# Substitutions in a minibinder against a Listeria FAH family protein

The target was an FAH family protein from Listeria.

Target sequence: MKMKWLSYYYQGKQNFGLLKEEHAVIPAEKLFRDPPTDLLAYIESQPELLAGALAETGIPLTEIEITVPYLPPNNVIGIGKNYPEHVLEMGSKEDIPKEILVFTKSKNALVADKGVIKTHQNVTNALDYEGELAVIIGKAGSDLSEAEAVSHIFGYTILNDVTARDLQVKHKQFYIAKSLDNSCPIGPYIATKETFPDPEAPFSIRTLVNGEERQSGTTADMIFSIPRMIADLSKGHTLVPGDIIATGTPPGVGKGFNPPRYLKDGDEVAITISGIGTLTNFVQDQQ

Starting binder sequence: DDDDDDDDDLNDEELDDKIWERAARLHKKLRAMMGSGDDEEKAKIKKKLRRLYRRFLRRNGLGN

Predicted structure:
């Protein structure tokens, strides 16, 4: 069943629930006899919904503050250079990876929809956006085949793999450049895996900065498929419920322009992925 | 299309270079059209780019 899950703050309390008709959230207490403590606990156990739960009245989204879905059990796993045109804009055909290029983002970098992307103006001069489809793991597994991998997916969300391009070059390994505080916007919803579009146009990804289109791509262009990524990642490594895999970014990152078009104080970044929603964040200097 | 007929004499590396060079030209053209309202022409270029990337990836044992 196509479902969208979110975590939120309402009247002084953290909760999670099911999106109803794109304008309200059904609280967890109305969905379950014994509600999971949070969205991660739901993903881990996936108890059955109460009969009639989908008909319950929800809280209007205008009355809540959407939060990060949960603190994941591990750092965010990122897959780099997974769109050929992104490789082209950043380098040459020799940069097309023959095997998945894997990095991590600190889970401490997560920030919710409508949250602040910090410029870190004393640390970097080259802060950049990267709109990405993120995979949420729903079932523990290791040494998975591509066929087995699909059953281990809980769903999908939107992620902005914010990157300091000068630090990325300086340190060669991507951890520092991709783990600055608030450099991992995520959300607003997790769409369950039944939201997969048909193979010809599975997900579109569109990034606007101040209303101007910067990225417009499709997951159909990925070099390594989602089942392939999961299979390769799981060789010798156990993936667990709640693990987040950022699947790569399409062309149109700020560094890909001449001159580069990096993020600056006052920018608004909006990433829309078909079947999920829009992740919006605001770029601000630190005092 | 028949625009690849002169490719028959190229070795694998030369053919891959040619595909990438054609993709680079189309990519540059598409970026020069950013902000224009010519959405139909942009879509044609994106389709050609997708065909070139799929060909390159397939020739190198990658892609879907």
């Amino acid at each position: 069943m196509k479902m969208k899950w979110l975590s939120y703050y309402y009247q002084g309390k953290q909760n999670f629930g099911l999106l109803k008709e794109e304008h309200a959230v059904i609280p967890a207490e109305k969905l379950f006899r014994d509600p999971p403590t949070d969205l991660l606990a739901y993903i881990e156990s996936q108890p059955e919904l109460l009969a009639g739960a989908l008909a319950e009245t929800g809280i209007p989204l205008t009355e809540i503050e959407i939060t990060v879905p949960y603190l994941p059990p591990n750092n965010v796993i990122g897959i780099g250079k997974n769109y050929p045109e992104h490789v082209l804009e950043m380098g040459s055909k020799e940069d097309i990876p023959k095997e998945i290029l894997v990095f991590t983002k600190s889970k401490n970098a997560l920030v919710a929809d409508k949250g602040v992307i910090k410029t870190h103006q004393n640390v970097t001069n080259a802060l950049d956006y990267e709109g990405e489809l993120a995979v949420i793991i729903g079932k523990a597994g290791s040494d998975l085949s591509e066929a087995e991998a699909v059953s281990h997916i809980f769903g999908y969300t939107i992620l902005n793999d914010v990157t300091a391009r000068d630090l990325q070059v300086k340190h060669k390994q991507f951890y520092i450049a991709k783990s600055l505080d608030n450099s991992c916007p995520i959300g607003p919803y997790i769409a369950t895996k039944e939201t997969f579009p048909d193979p010809e146009a599975p997900f579109s990804i569109r990034t606007l900065v101040n209303g101007e289109e910067r990225q417009s791509g499709t997951t159909a262009d990925m070099i390594f498929s989602i089942p392939r990524m999961i299979a390769d990642l799981s060789k010798g490594h156990t993936l667990v419920p709640g693990d987040i895999i950022a699947t790569g970014t399409p062309p149109g990152v700020g560094k890909g322009f001449n001159p580069p078009r990096y993020l600056k104080d006052g920018d608004e970044v909006a990433i829309t992925i078909s079947g999920i929603g829009t992740l919006t964040n605001f770029v601000q200097d630190q005092q | 299309d028949d625009d690849d007929d002169d490719d028959d004499d190229l070795n694998d590396e030369e053919l891959d270079d040619k595909i990438w060079e054609r993709a680079a030209r189309l990519h540059k053209k598409l970026r020069a059209m950013m902000g224009s309202g010519d959405d139909e022409e942009k879509a044609k270029i994106k389709k050609k780019l997708r065909r070139l990337y799929r060909r390159f990836l397939r020739r190198n044992g990658l892609g879907n």

All structures and binding changes described here were predicted by computation, and none was observed in an experiment.

## Design 1: L49I

Each design was built on and compared with the reference, the best binder so far, which at first was the starting sequence. Binder L49, in helix 3, only grazed target E85.

In the L49I variant, predicted recognition of the target was far poorer than in the reference. No reliable bound arrangement emerged. Isoleucine branches closer to the backbone than leucine, but the marginal original contact did not explain so large a loss.

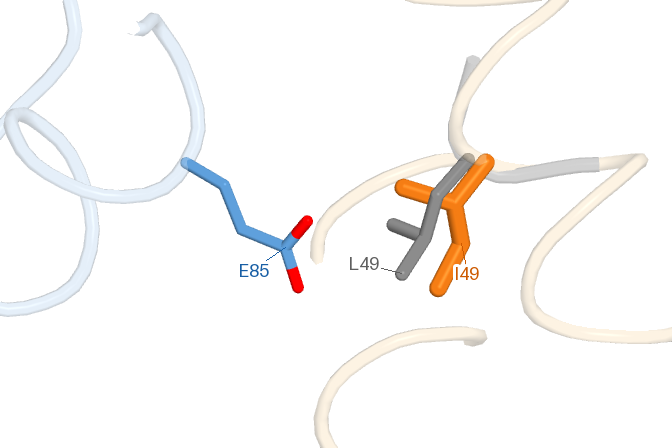
L49I near target E85, with the old side chain in gray, the new one in orange and target residues in blue. Throughout, dashed lines are the polar contacts of just the one model drawn; the text counts only contacts that most of the models share.

## Design 2: R50M

Binder R50, in helix 3, lay against target D221 and formed a salt bridge with it.

As a variant of the reference, R50M was predicted to be a much weaker binder, and it could not be placed on the target with confidence. Methionine is long and flexible but uncharged, so the likely cost was the charge pairing with D221.

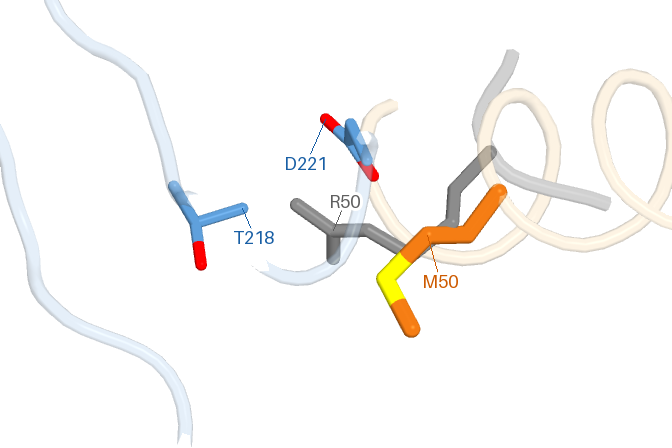
R50M with target T218 and D221.

## Design 3: A24Y/L49R

Binder A24, in helix 2, made slight contact with target L88, as binder L49 did with target E85.

With A24Y/L49R introduced, binding was expected to weaken greatly. The modelled position of the binder was again uncertain. Tyrosine may have crowded L88, or arginine may have disturbed the already positive helix 3, but the two effects could not be separated.

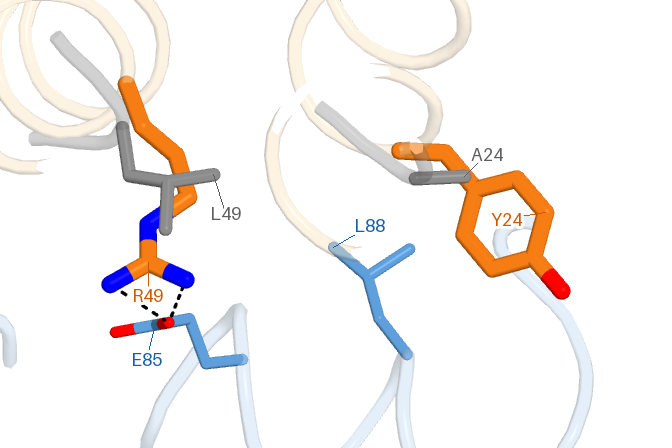
A24Y/L49R with target E85 and L88.

## Design 4: L62M

Binder L62, in the C-terminal loop, rested on target K98, I223 and F224.

The call for L62M was that predicted binding went down. M62 touched target I96 and K98 instead. Binder R31 gained a hydrogen bond to the backbone of target G256, but binder G63 lost its backbone hydrogen bond with target I223. Methionine may have shifted the tail away from that anchor.

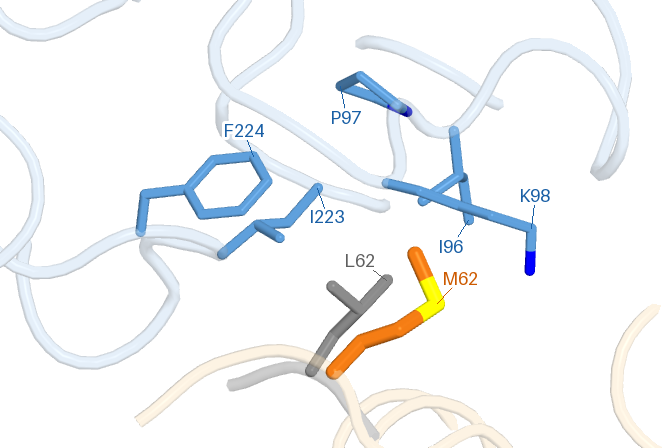
L62M with target I96, P97, K98, I223 and F224.

## Design 5: L30Y

Binder L30, in helix 2, was only just within reach of target E85.

In the L30Y variant, modelled recognition of the target improved, and this design became the reference. Y30 itself merely brushed target E213. However, binder K46 formed a salt bridge with target E85, and binder R31 hydrogen-bonded to the backbone of target G256. The benefit was probably indirect, with the larger ring altering how nearby side chains met the target.

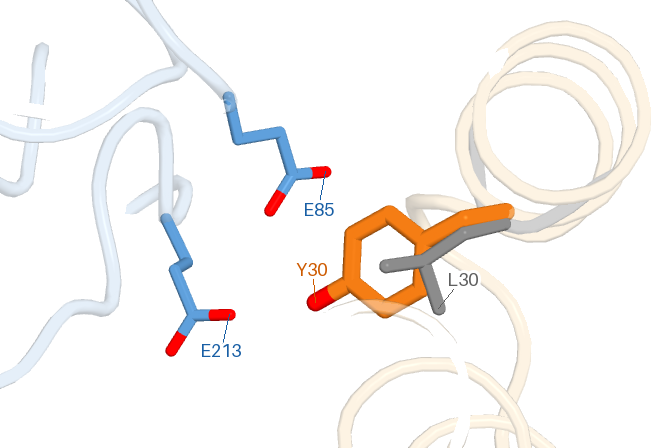
L30Y with target E85 and E213.

## Design 6: L62I

In the new reference, binder L62 still sat against target K98, I223 and F224.

The L62I variant was predicted to be a stronger binder and was carried forward. I62 contacted target I96 and K98, just as methionine had, so these partners did not explain the gain. The difference seemed to lie further along the tail, where binder N64 now hydrogen-bonded to target E146 and S225 and paired backbone to backbone with I223.

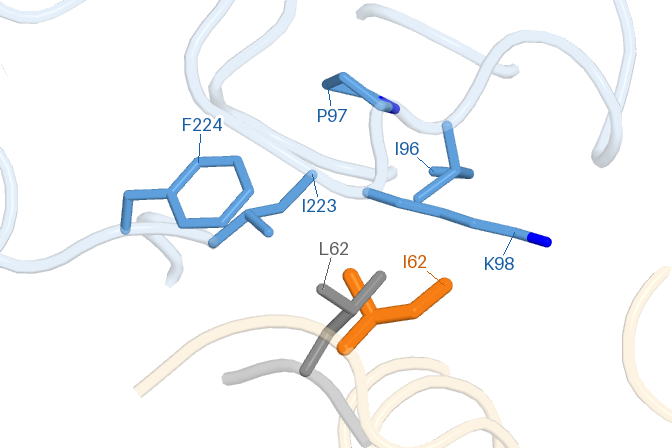
L62I with target I96, P97, K98, I223 and F224.

## Design 7: L49F

Binder L49 remained at the fringe of target E85.

Once L49F was introduced, computed binding weakened sharply. F49 packed against target E85 and L88, while binder Y53 left those residues to hydrogen-bond with and lean on target D221. Binder R31 also stopped packing against target F257. The new ring apparently displaced Y53, a reminder that extra contacts at one position can come at a neighbor's expense.

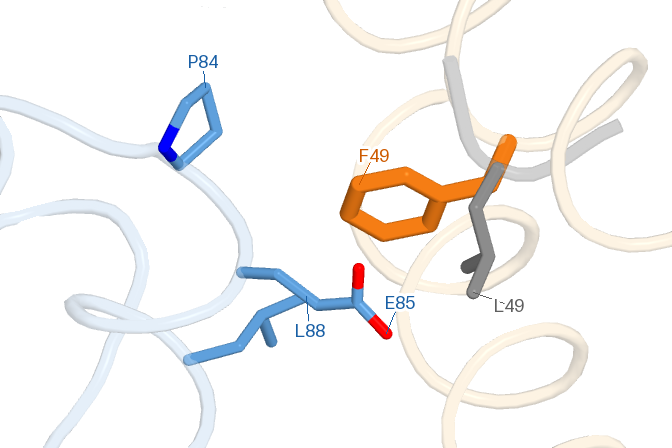
L49F with target P84, E85 and L88.

## Design 8: Y53L/I62L

Binder Y53, in helix 3, covered target P84, E85 and L88, and binder I62 touched target I96 and K98.

For Y53L/I62L, predicted binding was up, and the pair entered the reference. L53 kept the tyrosine's partners. The restored L62 returned to target K98, I223 and F224, and the hydrogen bonds of binder N64 disappeared. Binder W20, A24 and L49 gained packing with target V87, L88 and E85, respectively. A smaller residue at 53 may have let the helices settle closer, although neither substitution was tested alone on this reference.

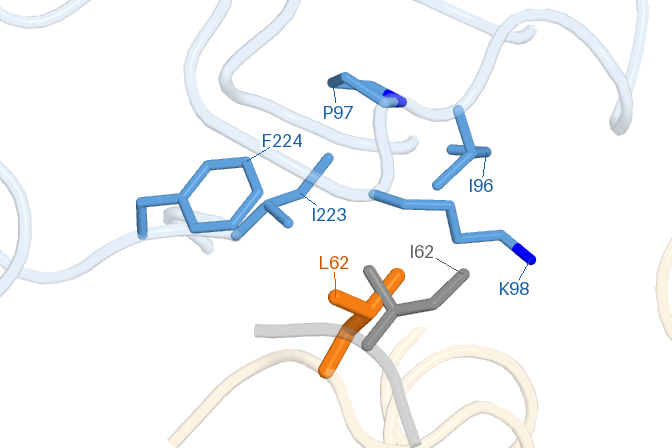
I62L with target I96, P97, K98, I223 and F224.

## Design 9: R31I/R54N/L57I/L62M

Binder R31, in helix 2, formed a salt bridge with target E89 and lay against F257. In helix 3, binder R54 skimmed target D221, and L57 packed against target P84 and I223. Binder L62 held its usual place on target K98, I223 and F224.

In this variant, predicted recognition was poorer than in the reference. I31 kept F257 without the salt bridge, N54 made no lasting contact, I57 added target I96, and M62 retained only I223. Binder A24 lost target L88, and the backbone bond between binder G63 and target I223 broke, as with L62M alone. That recurrence made methionine a suspect, but no single substitution could be blamed.

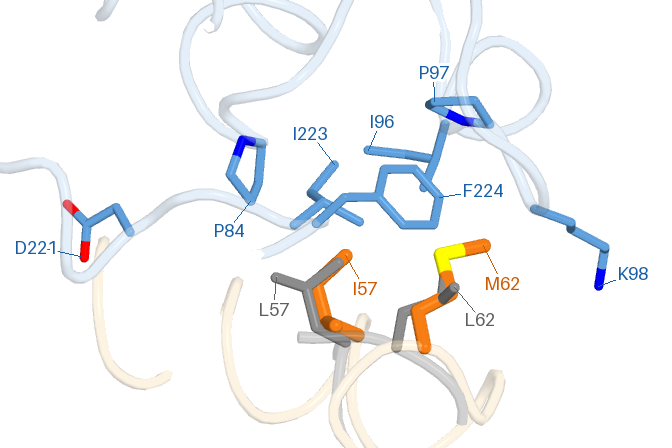
L62M and L57I with target P84, I96, P97, K98, D221, I223 and F224.

## Design 10: M34V

Binder M34, in the loop after helix 2, contacted target R214 and F257.

As a variant of the reference, M34V was predicted to be about as effective a binder, so the reference stood. V34 traded R214 for target E212 and kept F257, while binder R31 lost its salt bridge with target E89. A short nonpolar side chain seemed sufficient beside the aromatic ring.

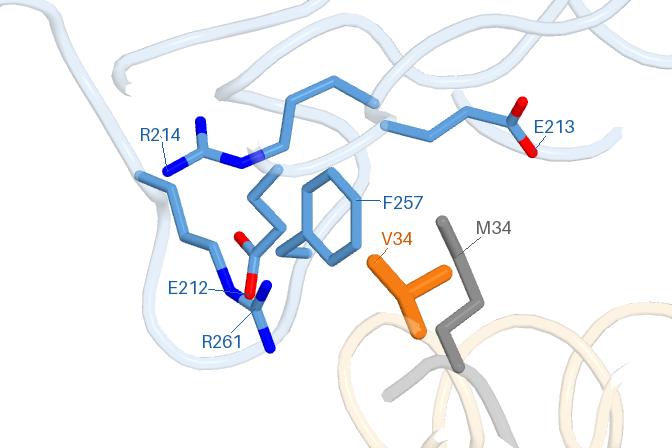
M34V with target E212, E213, R214, F257 and R261.

## Design 11: L49I

Binder L49 now packed against target E85, in a reference carrying L30Y and Y53L.

With L49I introduced here, binding was expected to stay about the same, and the reference was unchanged. I49 preserved the E85 contact. The same substitution had fared very badly in the starting binder, so its effect depended on context. Perhaps leucine at 53, one helical turn away, accommodated the branched side chain better than tyrosine had.

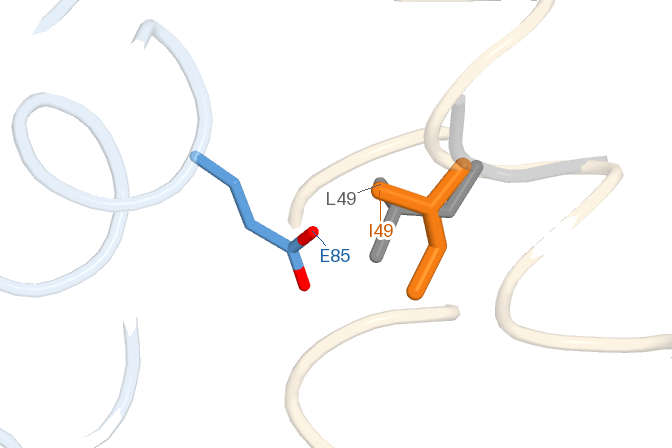
L49I with target E85.

## Design 12: D16Y

Binder D16, in helix 2, had only a glancing contact with target K93.

The prediction for D16Y was that binding went down. Y16 packed against K93, but binder D17 ceased to. The substitution removed a negative charge near the lysine and may have disrupted its pairing with D17, for which the ring was probably a poor exchange.

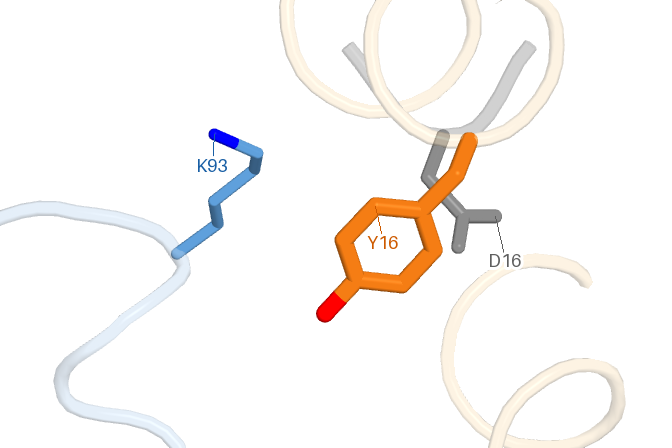
D16Y with target K93.

## Design 13: R31M/M34V/L49I/N64Q

Binder R31 engaged target E89 and F257, M34 touched target R214 and F257, and L49 lay against target E85. The binder's terminal N64 hardly reached target A220 and M222.

In this variant, computed recognition improved over the reference, and all four substitutions were kept. M31 held F257 without the salt bridge, V34 met E212 and F257, and I49 stayed on E85, which binder K46 now packed against too. Q64 hydrogen-bonded to the backbone of target T219, A220 and M222 and rested on S225, plausibly thanks to glutamine's longer reach. M34V and L49I had each been roughly neutral, which pointed toward N64Q, R31M or a combined effect.

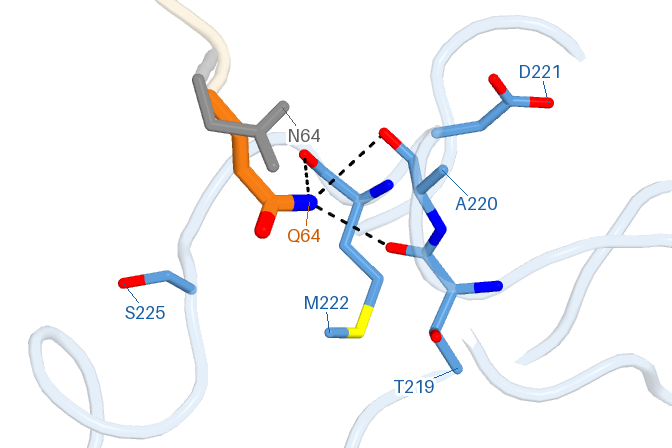
N64Q with target T219, A220, D221, M222 and S225.

## Design 14: L53F

Binder L53 sat on target P84, E85 and L88.

The L53F variant was predicted to bind about as well as the reference and was not adopted. F53 kept the same partners. Binder R50 gained packing with target T218, while binder D17 and K46 lost theirs with target K93 and E85. The patch seemed to accept a ring without rewarding the added bulk.

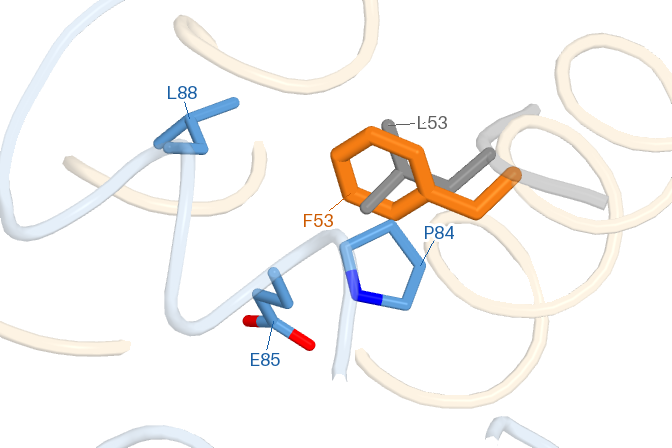
L53F with target P84, E85 and L88.

## Design 15: L53A

The starting point was again binder L53, spanning target P84, E85 and L88.

When L53A was introduced, modelled binding weakened. A53 reached only P84. Binder H27 left target E85 to hydrogen-bond with E89, and binder A24 lost target L88, although binder A23 and M31 picked up target L88 and G252. Alanine was probably too small to cover the patch and hold its neighbors in place.

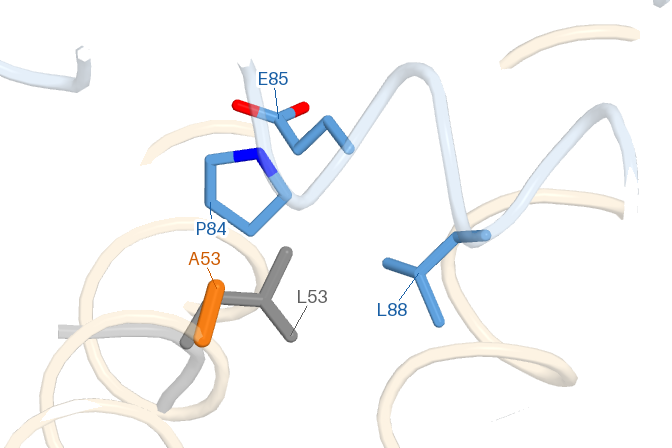
L53A with target P84, E85 and L88.

## The final binder

Design 13 was the best overall, carrying L30Y/R31M/M34V/L49I/Y53L/N64Q relative to the start. It was predicted to bind far better than the starting binder, with a confidently modelled interface.

Final sequence: DDDDDDDDDLNDEELDDKIWERAARLHKKYMAMVGSGDDEEKAKIKKKIRRLLRRFLRRNGLGQ

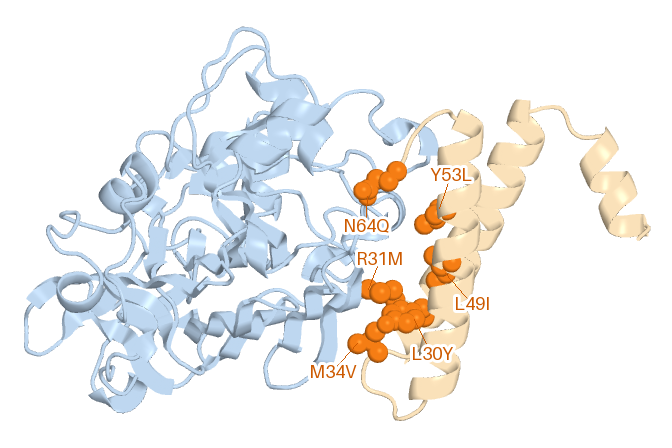
The final complex, with the target in pale blue, the binder in pale orange and side chains that differ from the start as orange spheres.

## What the predictions favored

The interface centered on the target's P84–L88 stretch, covered by binder W20, A24, H27, I49, L53 and L57. Position 53 favored a substantial nonpolar side chain, with leucine and phenylalanine comparable and alanine poorer. Position 49 suited leucine or, in later backgrounds, isoleucine. Tyrosine was favored at 30, and nonpolar residues at 31 and 34 sufficed against target F257.

Around this core, the predictions favored complementary charges: binder R50 at target D221, K46 at E85, and acidic D16 and D17 near K93. The tail fared well with leucine or isoleucine at 62 and with hydrogen bonds to the target's T219–I223 backbone, supplied in the final design by binder G63 and Q64.

The predictions argued against removing the charge at 50, methionine at 62, phenylalanine at 49, tyrosine at 16 and the A24Y/L49R pair. New contacts were not enough in themselves, particularly when they displaced a neighbor already well placed on the target.